A binder for this site on the DUF806 family protein from Lactobacillaceae faces a problem of mixed chemistry. Exposed hydrophobic side chains lie among lysines, glutamines and an aspartate, so covering the greasy patches also means accommodating their polar neighbours.

Target sequence: MENIKAVKEVLDNMDVLKQIEKRIFLYSIPDEVKPDSNITDILLEESESQPANYGDSEFKDYSESIDVSIFYAIKLPMKMTKLEILLQQCLMVNGFYIQKSNAHYFDPDTKQAIKTLTITRTQDLEQLL

Starting binder, a 94-residue minibinder: SKEREKEIKKFKKIFQDFLKNGELSSLEDAEFFLQVFIKYGYLKAKKEFPELHKAFNELPKEIEKSKDDKKMKELTDKFIRENPELVKKLFGVN

Predicted starting complex, target first:
Amino acid sequence: MENIKAVKEVLDNMDVLKQIEKRIFLYSIPDEVKPDSNITDILLEESESQPANYGDSEFKDYSESIDVSIFYAIKLPMKMTKLEILLQQCLMVNGFYIQKSNAHYFDPDTKQAIKTLTITRTQDLEQLL
Amino acid sequence: SKEREKEIKKFKKIFQDFLKNGELSSLEDAEFFLQVFIKYGYLKAKKEFPELHKAFNELPKEIEKSKDDKKMKELTDKFIRENPELVKKLFGVN
């Protein structure tokens, strides 16, 4: 299964995410989708930024990293930190290592808090070491 | 990285304070402990300390069941109390 679709499947089955109003997008958010500050949007994108095989293999052997962007609803029914701990743990249990987890920032136009992560398949990361 | 070094240093201090006092000082310290474990400890624990890795994997399930955020600190305190030597080894404390 393609990494981006495998990540979406993990998110779709995550109990904590079933408790919030959310939309999950693959690759891009279509232009016709209107912003809604009451819905948390999650965007999954393929990432080119990770070097999977330093010094030991070809670039063609790279596992695709996935960038996860969370655009939080203005009123989230739980702490962002709690949701993020549970989300990151569930991804790791399902074989996706958290390669990068950035600090929150705010969209100056929508005022939404934004969280970004980069994740990769655990077995591919172990080959780097 | 410079950020990783700062986070690990703070983690070690929080853990050393736990060893002295028997509990973490705050909910915020528990959240930080868990975030650092996720970022920097999880893969190494999976490889080197499978019993610690298993115990950590059960922790978020219990956190999710609770509507009380203070339960996160209680469960984190319990995790550390039950596994202090493995956490020491994992992060090179003392």

Every structure and every effect on binding described here came from computation, not from experiment.

In the starting model, the binder's second helix lay across the target's Ile85 and Met92, while its third helix ran past the target's Gln89, Leu86 and Val16. Each mutant was compared with the parent sequence, meaning the best design up to that point.

## Mutant 1: Q35Y and D69W

According to the structural model, Q35Y with D69W greatly decreased binding. In the parent sequence, the binder's Gln35, in the second helix, rested against the target's Ile85, and Asp69, in the fourth, only grazed the target's Lys79 and Lys82. The mutant could not be placed reliably on the target. Two large aromatic rings may have been hard to fit, but neither could be blamed individually. Both mutations were dropped.

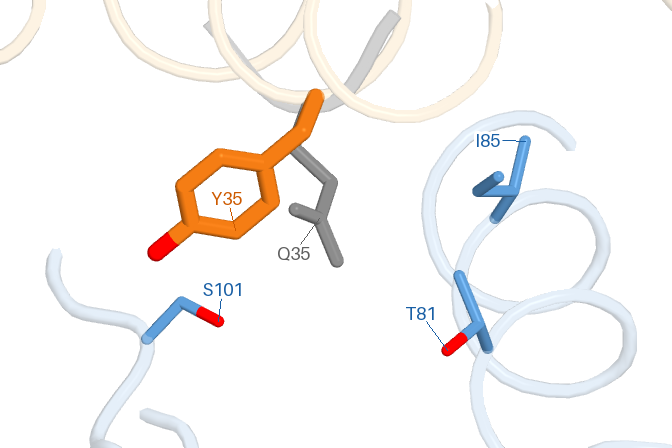
Q35Y beside the target's Thr81, Ile85 and Ser101, with the old side chain gray, the new one orange and target residues blue. Dashes in these pictures mark polar contacts in a single prediction; the text follows the consensus of the predictions, so the two can differ.

## Mutant 2: E31D

The E31D variant was predicted to bind far less tightly than the parent sequence. From the second helix, the binder's Glu31 had formed a salt bridge with the target's Lys79 and touched Thr81 and Ile85. Asp31 kept only the Thr81 contact, and the binder's Ile38 also lost touch with Ile85. Aspartate has the same charge but is one methylene shorter, which suggested that reach mattered here. Glu31 stayed.

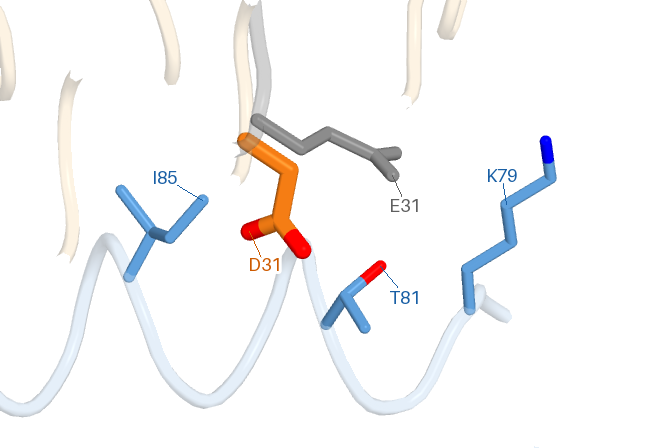
E31D with the target's Lys79, Thr81 and Ile85.

## Mutant 3: E64L

Given E64L, the binder was expected to bind the target better. Glu64, in the third helix, had hydrogen-bonded to the backbone of the target's Val16 and touched Val16 and Leu86, but its negative charge sat close to the target's Asp15. Leu64 gave up the hydrogen bond and nestled against all three residues. Removing the repulsion while offering a hydrophobic side chain to hydrophobic neighbours probably outweighed that loss. Elsewhere, the binder's Glu31 gained a hydrogen bond to the target's Thr81. This mutant became the parent sequence.

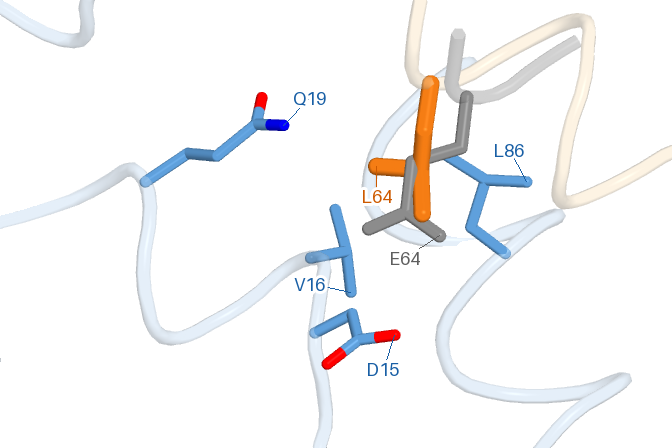
E64L among the target's Asp15, Val16, Gln19 and Leu86.

## Mutant 4: E31K

The model indicated that E31K sharply decreased binding. The binder's Glu31 had engaged the target's Lys79, Thr81 and Ile85, whereas the lysine variant yielded no trustworthy arrangement of the complex. Reversing the charge presumably turned the attraction to Lys79 into repulsion. Taken with E31D, this suggested that the position needed both length and negative charge. The mutation was discarded.

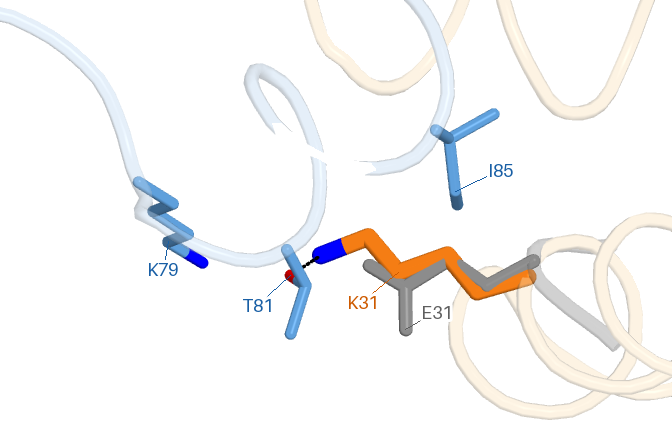
E31K near the target's Lys79, Thr81 and Ile85.

## Mutant 5: E31S and I63Y

The modelled complex carrying E31S and I63Y was held together far less tightly than that of the parent sequence. The binder's Ser31 lost the salt bridge and hydrogen bond of glutamate and only brushed the target's Ile85. In the third helix, Tyr63 kept isoleucine's contacts with the target's Lys82 and Leu86 and added Ile85, but lost a backbone hydrogen bond to Lys82.

The binder's Asp69 took up a salt bridge with Lys79, evidently without rescuing the interface. Losing Glu31 was a plausible cause, although the tyrosine's share was unknown. Neither mutation was kept.

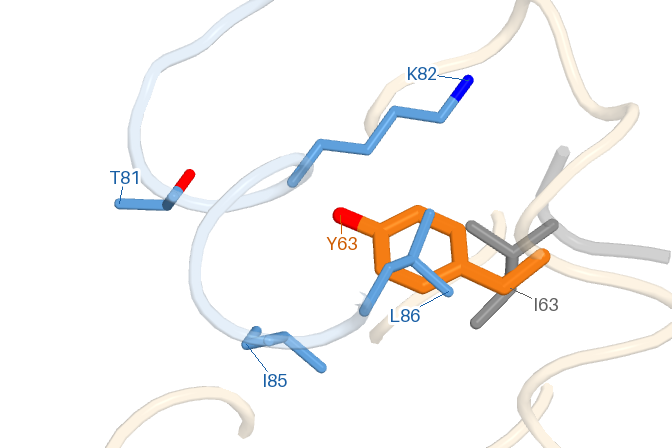
I63Y with the target's Thr81, Lys82, Ile85 and Leu86.

## Mutant 6: L34I and M72K

With L34I and M72K, the binder was expected to bind much worse. Its Leu34, in the second helix, and Met72, in the fourth, had both touched the target's Ile85, and Met72 also lay against Lys82. No dependable binding geometry emerged for the mutant. Lysine may have brought an unwelcome charge near Lys82, and isoleucine's branching near the backbone may have disturbed the helix. The parent sequence stood.

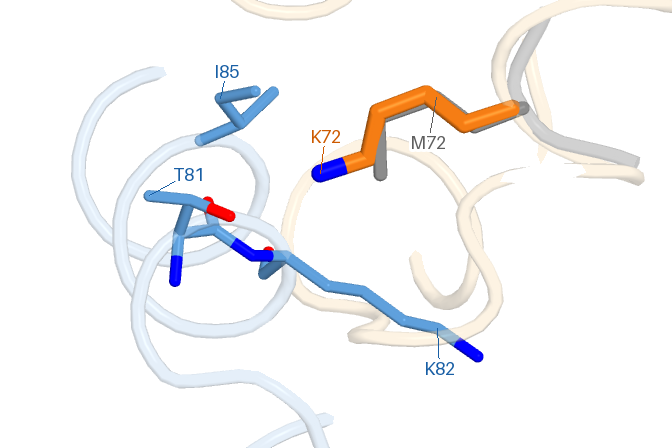
M72K, with the variant laid onto the parent's pose, near the target's Thr81, Lys82 and Ile85.

## Mutant 7: D69Y and M72F

In the structural model, D69Y with M72F strongly decreased binding. The binder's Tyr69 leaned on the target's Lys82, which aspartate had hardly reached, while Phe72 kept methionine's contact with Ile85 but not with Lys82. Elsewhere, the binder's Ser66 lost its backbone hydrogen bond to Lys82, Glu31 lost its hydrogen bond to Thr81, and Leu64 left Leu86. The two rigid rings may have shifted the binder enough to loosen these contacts. Both were rejected.

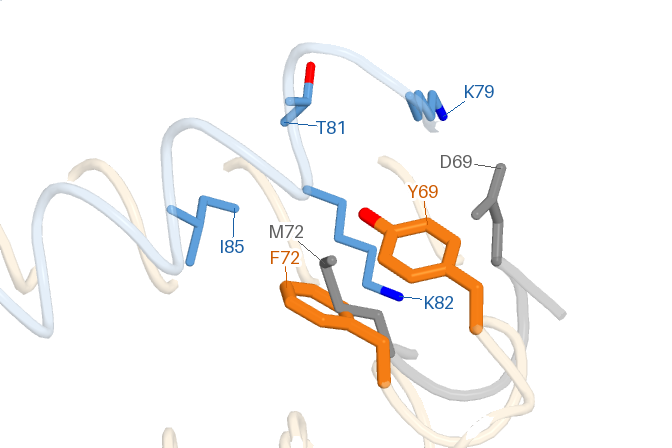
D69Y and M72F beside the target's Lys79, Thr81, Lys82 and Ile85.

## Mutant 8: Y42M and D69Y

The variant with Y42M and D69Y was computed to bind far less tightly. The binder's Tyr42, in the second helix, had covered the target's Met92, and Asp69 had sat loosely near Lys79 and Lys82. The mutant's position on the target was too uncertain for new contacts to be read. An aromatic residue at 69 had now featured in three large predicted losses, but always alongside another mutation, so it remained only a suspect. Neither change was retained.

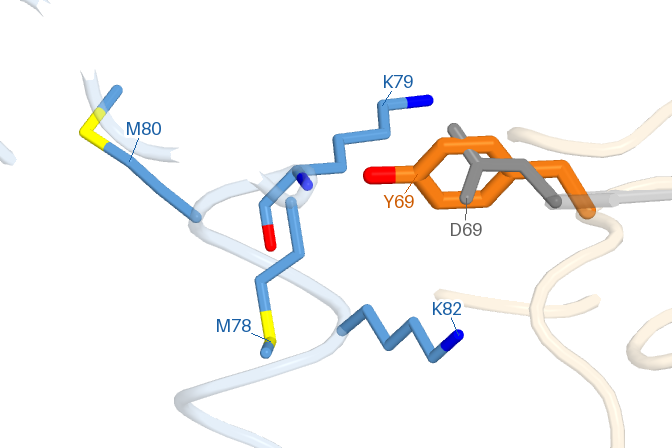
D69Y, with the variant laid onto the parent's pose, near the target's Met78, Lys79, Met80 and Lys82.

## Mutant 9: S66V

Given S66V, the binder was expected to bind about as well as before. Its Ser66, in the loop after the third helix, made a backbone hydrogen bond to the target's Lys82, and Val66 did the same. A bond made by the main chain can survive a change of side chain, which probably explained the tolerance. With no gain, serine stayed.

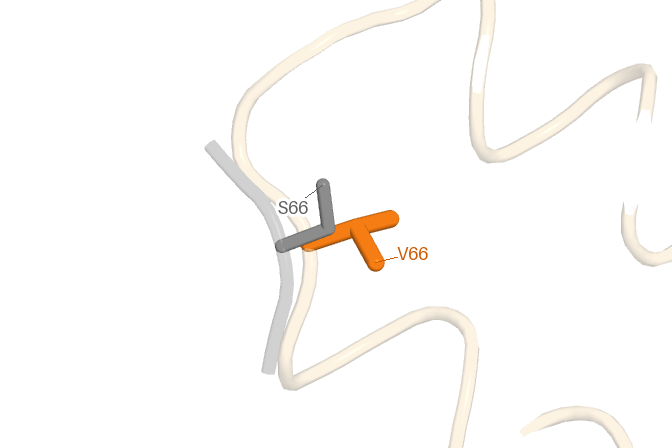
S66V, with no target residue close enough to be drawn.

## Mutant 10: L34M and L64N

According to the model, L34M with L64N decreased binding. The binder's Met34 touched the target's Ile85 as leucine had. Asn64 formed a hydrogen bond with the target's Gln19 but abandoned leucine's contacts with Asp15, Val16 and Leu86. Trading hydrophobic cover for a polar bond looked unfavourable, consistent with E64L, though the methionine may also have contributed. Both leucines were kept.

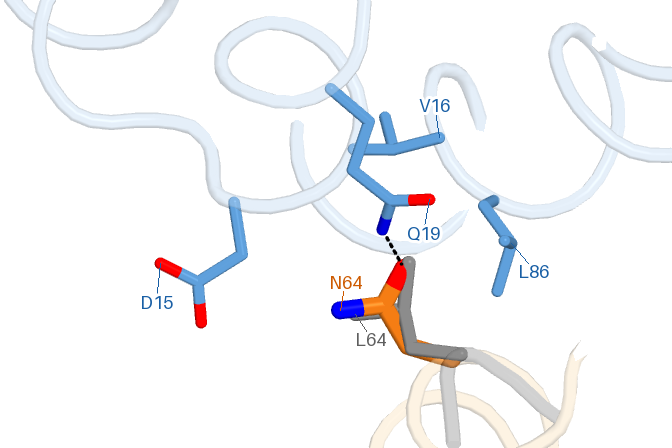
L64N among the target's Asp15, Val16, Gln19 and Leu86.

## Mutant 11: L34S

The predicted L34S complex was far less tightly bound than that of the parent sequence. The binder's Ser34 still touched the target's Ile85, but hydrogen bonds from the binder's Glu31 to Thr81 and from its Asn57 to Gln89 disappeared, while Ile38 gained contacts with Met92 and Ile98. These changes did not fully explain so large a loss. Small, polar serine probably buried Ile85 less well and may have supported the helix poorly. Leu34 remained.

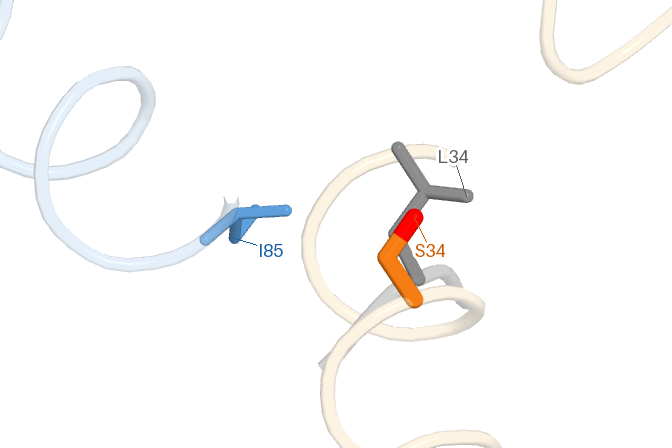
L34S next to the target's Ile85.

## Mutant 12: R4M and K39R

With R4M and K39R, the binder was predicted to bind better. Position 4, in its first helix, made no lasting target contact as either residue. In the second helix, Lys39 had only skimmed the target's Tyr97 and Ser101, whereas Arg39 hydrogen-bonded to Gln88 and Ser101 and lay against Ile98.

Arginine's broad guanidinium group can donate several hydrogen bonds, which may have offset its proximity to the target's positively charged Lys115. The contacts pointed to K39R, but it was never tested alone. Both mutations entered the parent sequence.

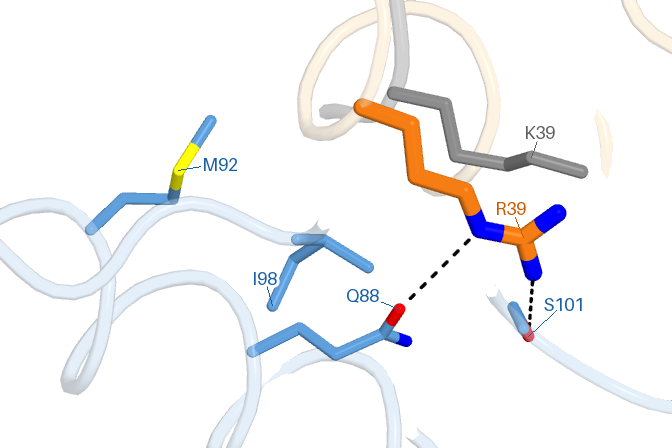
K39R with the target's Gln88, Met92, Ile98 and Ser101.

## Mutant 13: L34W and P60Q

The structural model had L34W with P60Q greatly decreasing binding. The binder's Trp34 still met the target's Ile85. In the third helix, Pro60 had touched only the target's Gln89, while Gln60 hydrogen-bonded to both Gln89 and the backbone of Leu86. However, the binder's Gln35 left Ile85 and its Arg39 lost the hydrogen bond to Gln88. The bulky tryptophan may have displaced the second helix, although the two mutations were not separated. Both were dropped.

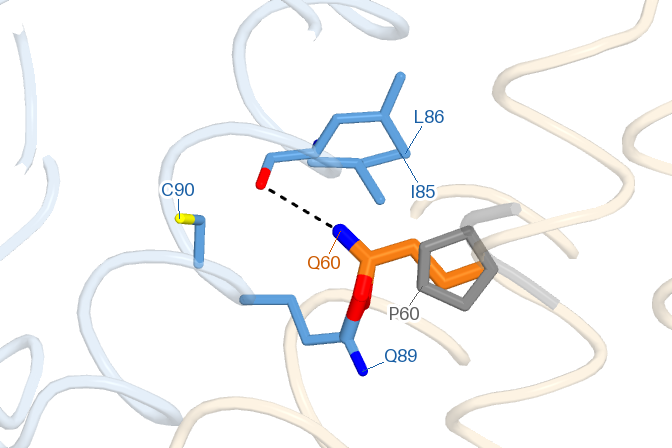
P60Q beside the target's Ile85, Leu86, Gln89 and Cys90.

## Mutant 14: F91W

The F91W variant was predicted to bind about as tightly as the parent sequence. Position 91 lay in the binder's fifth helix, and neither phenylalanine nor tryptophan made steady contact with the target. Exchanging aromatic rings away from the interface apparently changed little, and Phe91 was retained.

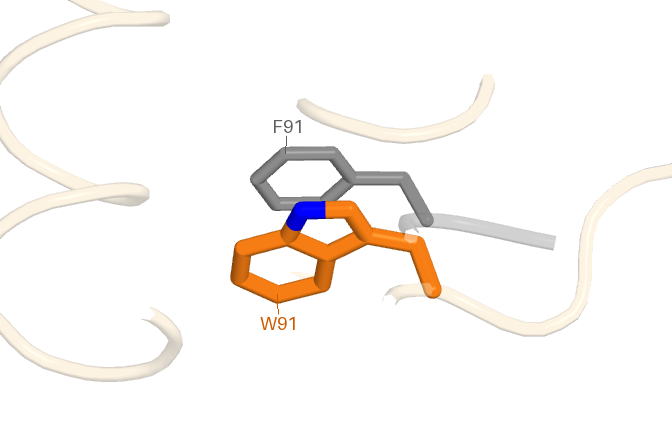
F91W, with no target residue near enough to be drawn.

## Mutant 15: R39Q and P60L

Given R39Q and P60L, the binder was expected to bind essentially no differently. Its Gln39 lost arginine's hydrogen bonds, along with the charge near the target's Lys115. Leu60 kept proline's contact with the target's Gln89 and added Ile85. Meanwhile, the binder's Gln35 took over hydrogen bonding to Gln88 and Ser101, and its Glu31, Gln35 and Ile38 all left Ile85. Gains and losses seemed to cancel, so the parent sequence was unchanged.

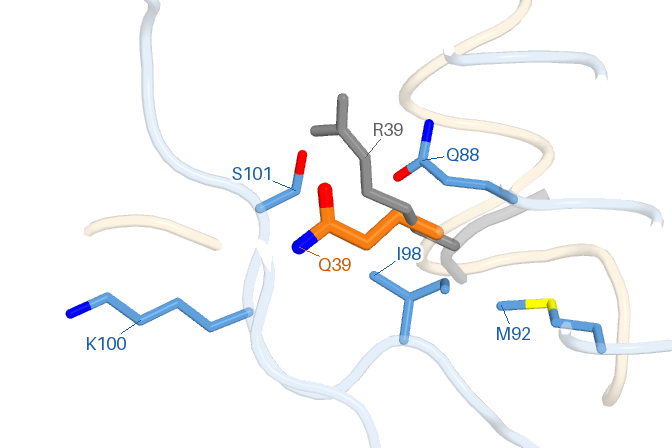
R39Q with the target's Gln88, Met92, Ile98, Lys100 and Ser101.

## Mutant 16: L43Y and D69E

According to the structural model, L43Y with D69E decreased binding by a wide margin. The binder's Leu43, in the second helix, had lightly touched the target's Met92 and Tyr97, and Asp69 had by now settled against Lys79. The mutant had no reliable docked structure. Both replacements were larger and might have crowded the interface, but the contacts offered no firm explanation. Neither was adopted.

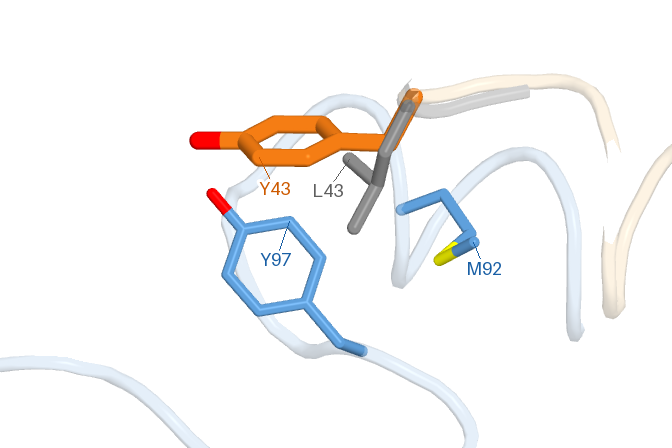
L43Y, with the variant laid onto the parent's pose, near the target's Met92 and Tyr97.

## What this target wanted

The best design was mutant 12, carrying R4M, K39R and E64L. It was predicted to bind far better than the starting binder, and its interface was modelled with confidence.

Final sequence: SKEMEKEIKKFKKIFQDFLKNGELSSLEDAEFFLQVFIRYGYLKAKKEFPELHKAFNELPKEILKSKDDKKMKELTDKFIRENPELVKKLFGVN

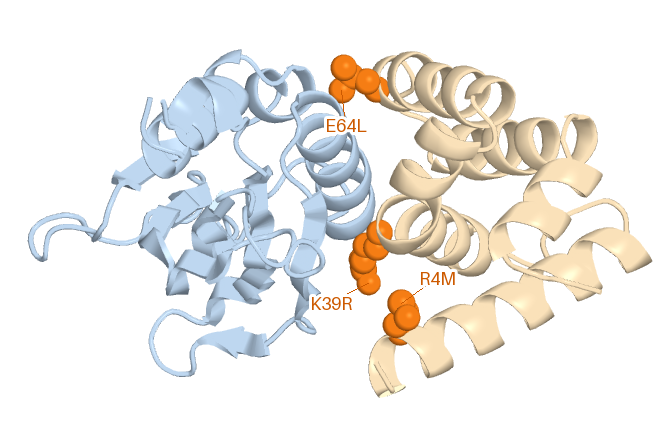
The final complex, with the target pale blue, the binder pale orange and side chains that differ from the start as orange spheres.

The predictions favoured a long, acidic side chain at binder position 31, where glutamate reached the target's Lys79 and Thr81. They favoured medium-sized hydrophobic residues at 34, facing Ile85, and at 64, covering Val16 and Leu86 without bringing a negative charge to Asp15. The binder's Ile38, Tyr42, Ile63 and Met72 supplied further hydrophobic cover, though none was mutated alone. The target's Gln88 and Ser101 appeared to suit a hydrogen-bonding partner, either Arg39 or, in one mutant, Gln35. The loop at 66 contributed through its backbone and tolerated valine.

The clearest things to avoid, by these predictions, were shortening or reversing the charge of Glu31, putting serine at 34, and placing glutamate at 64. Added aromatic bulk around the target's Lys82 and Ile85 also fared badly, although that evidence came entirely from double mutants.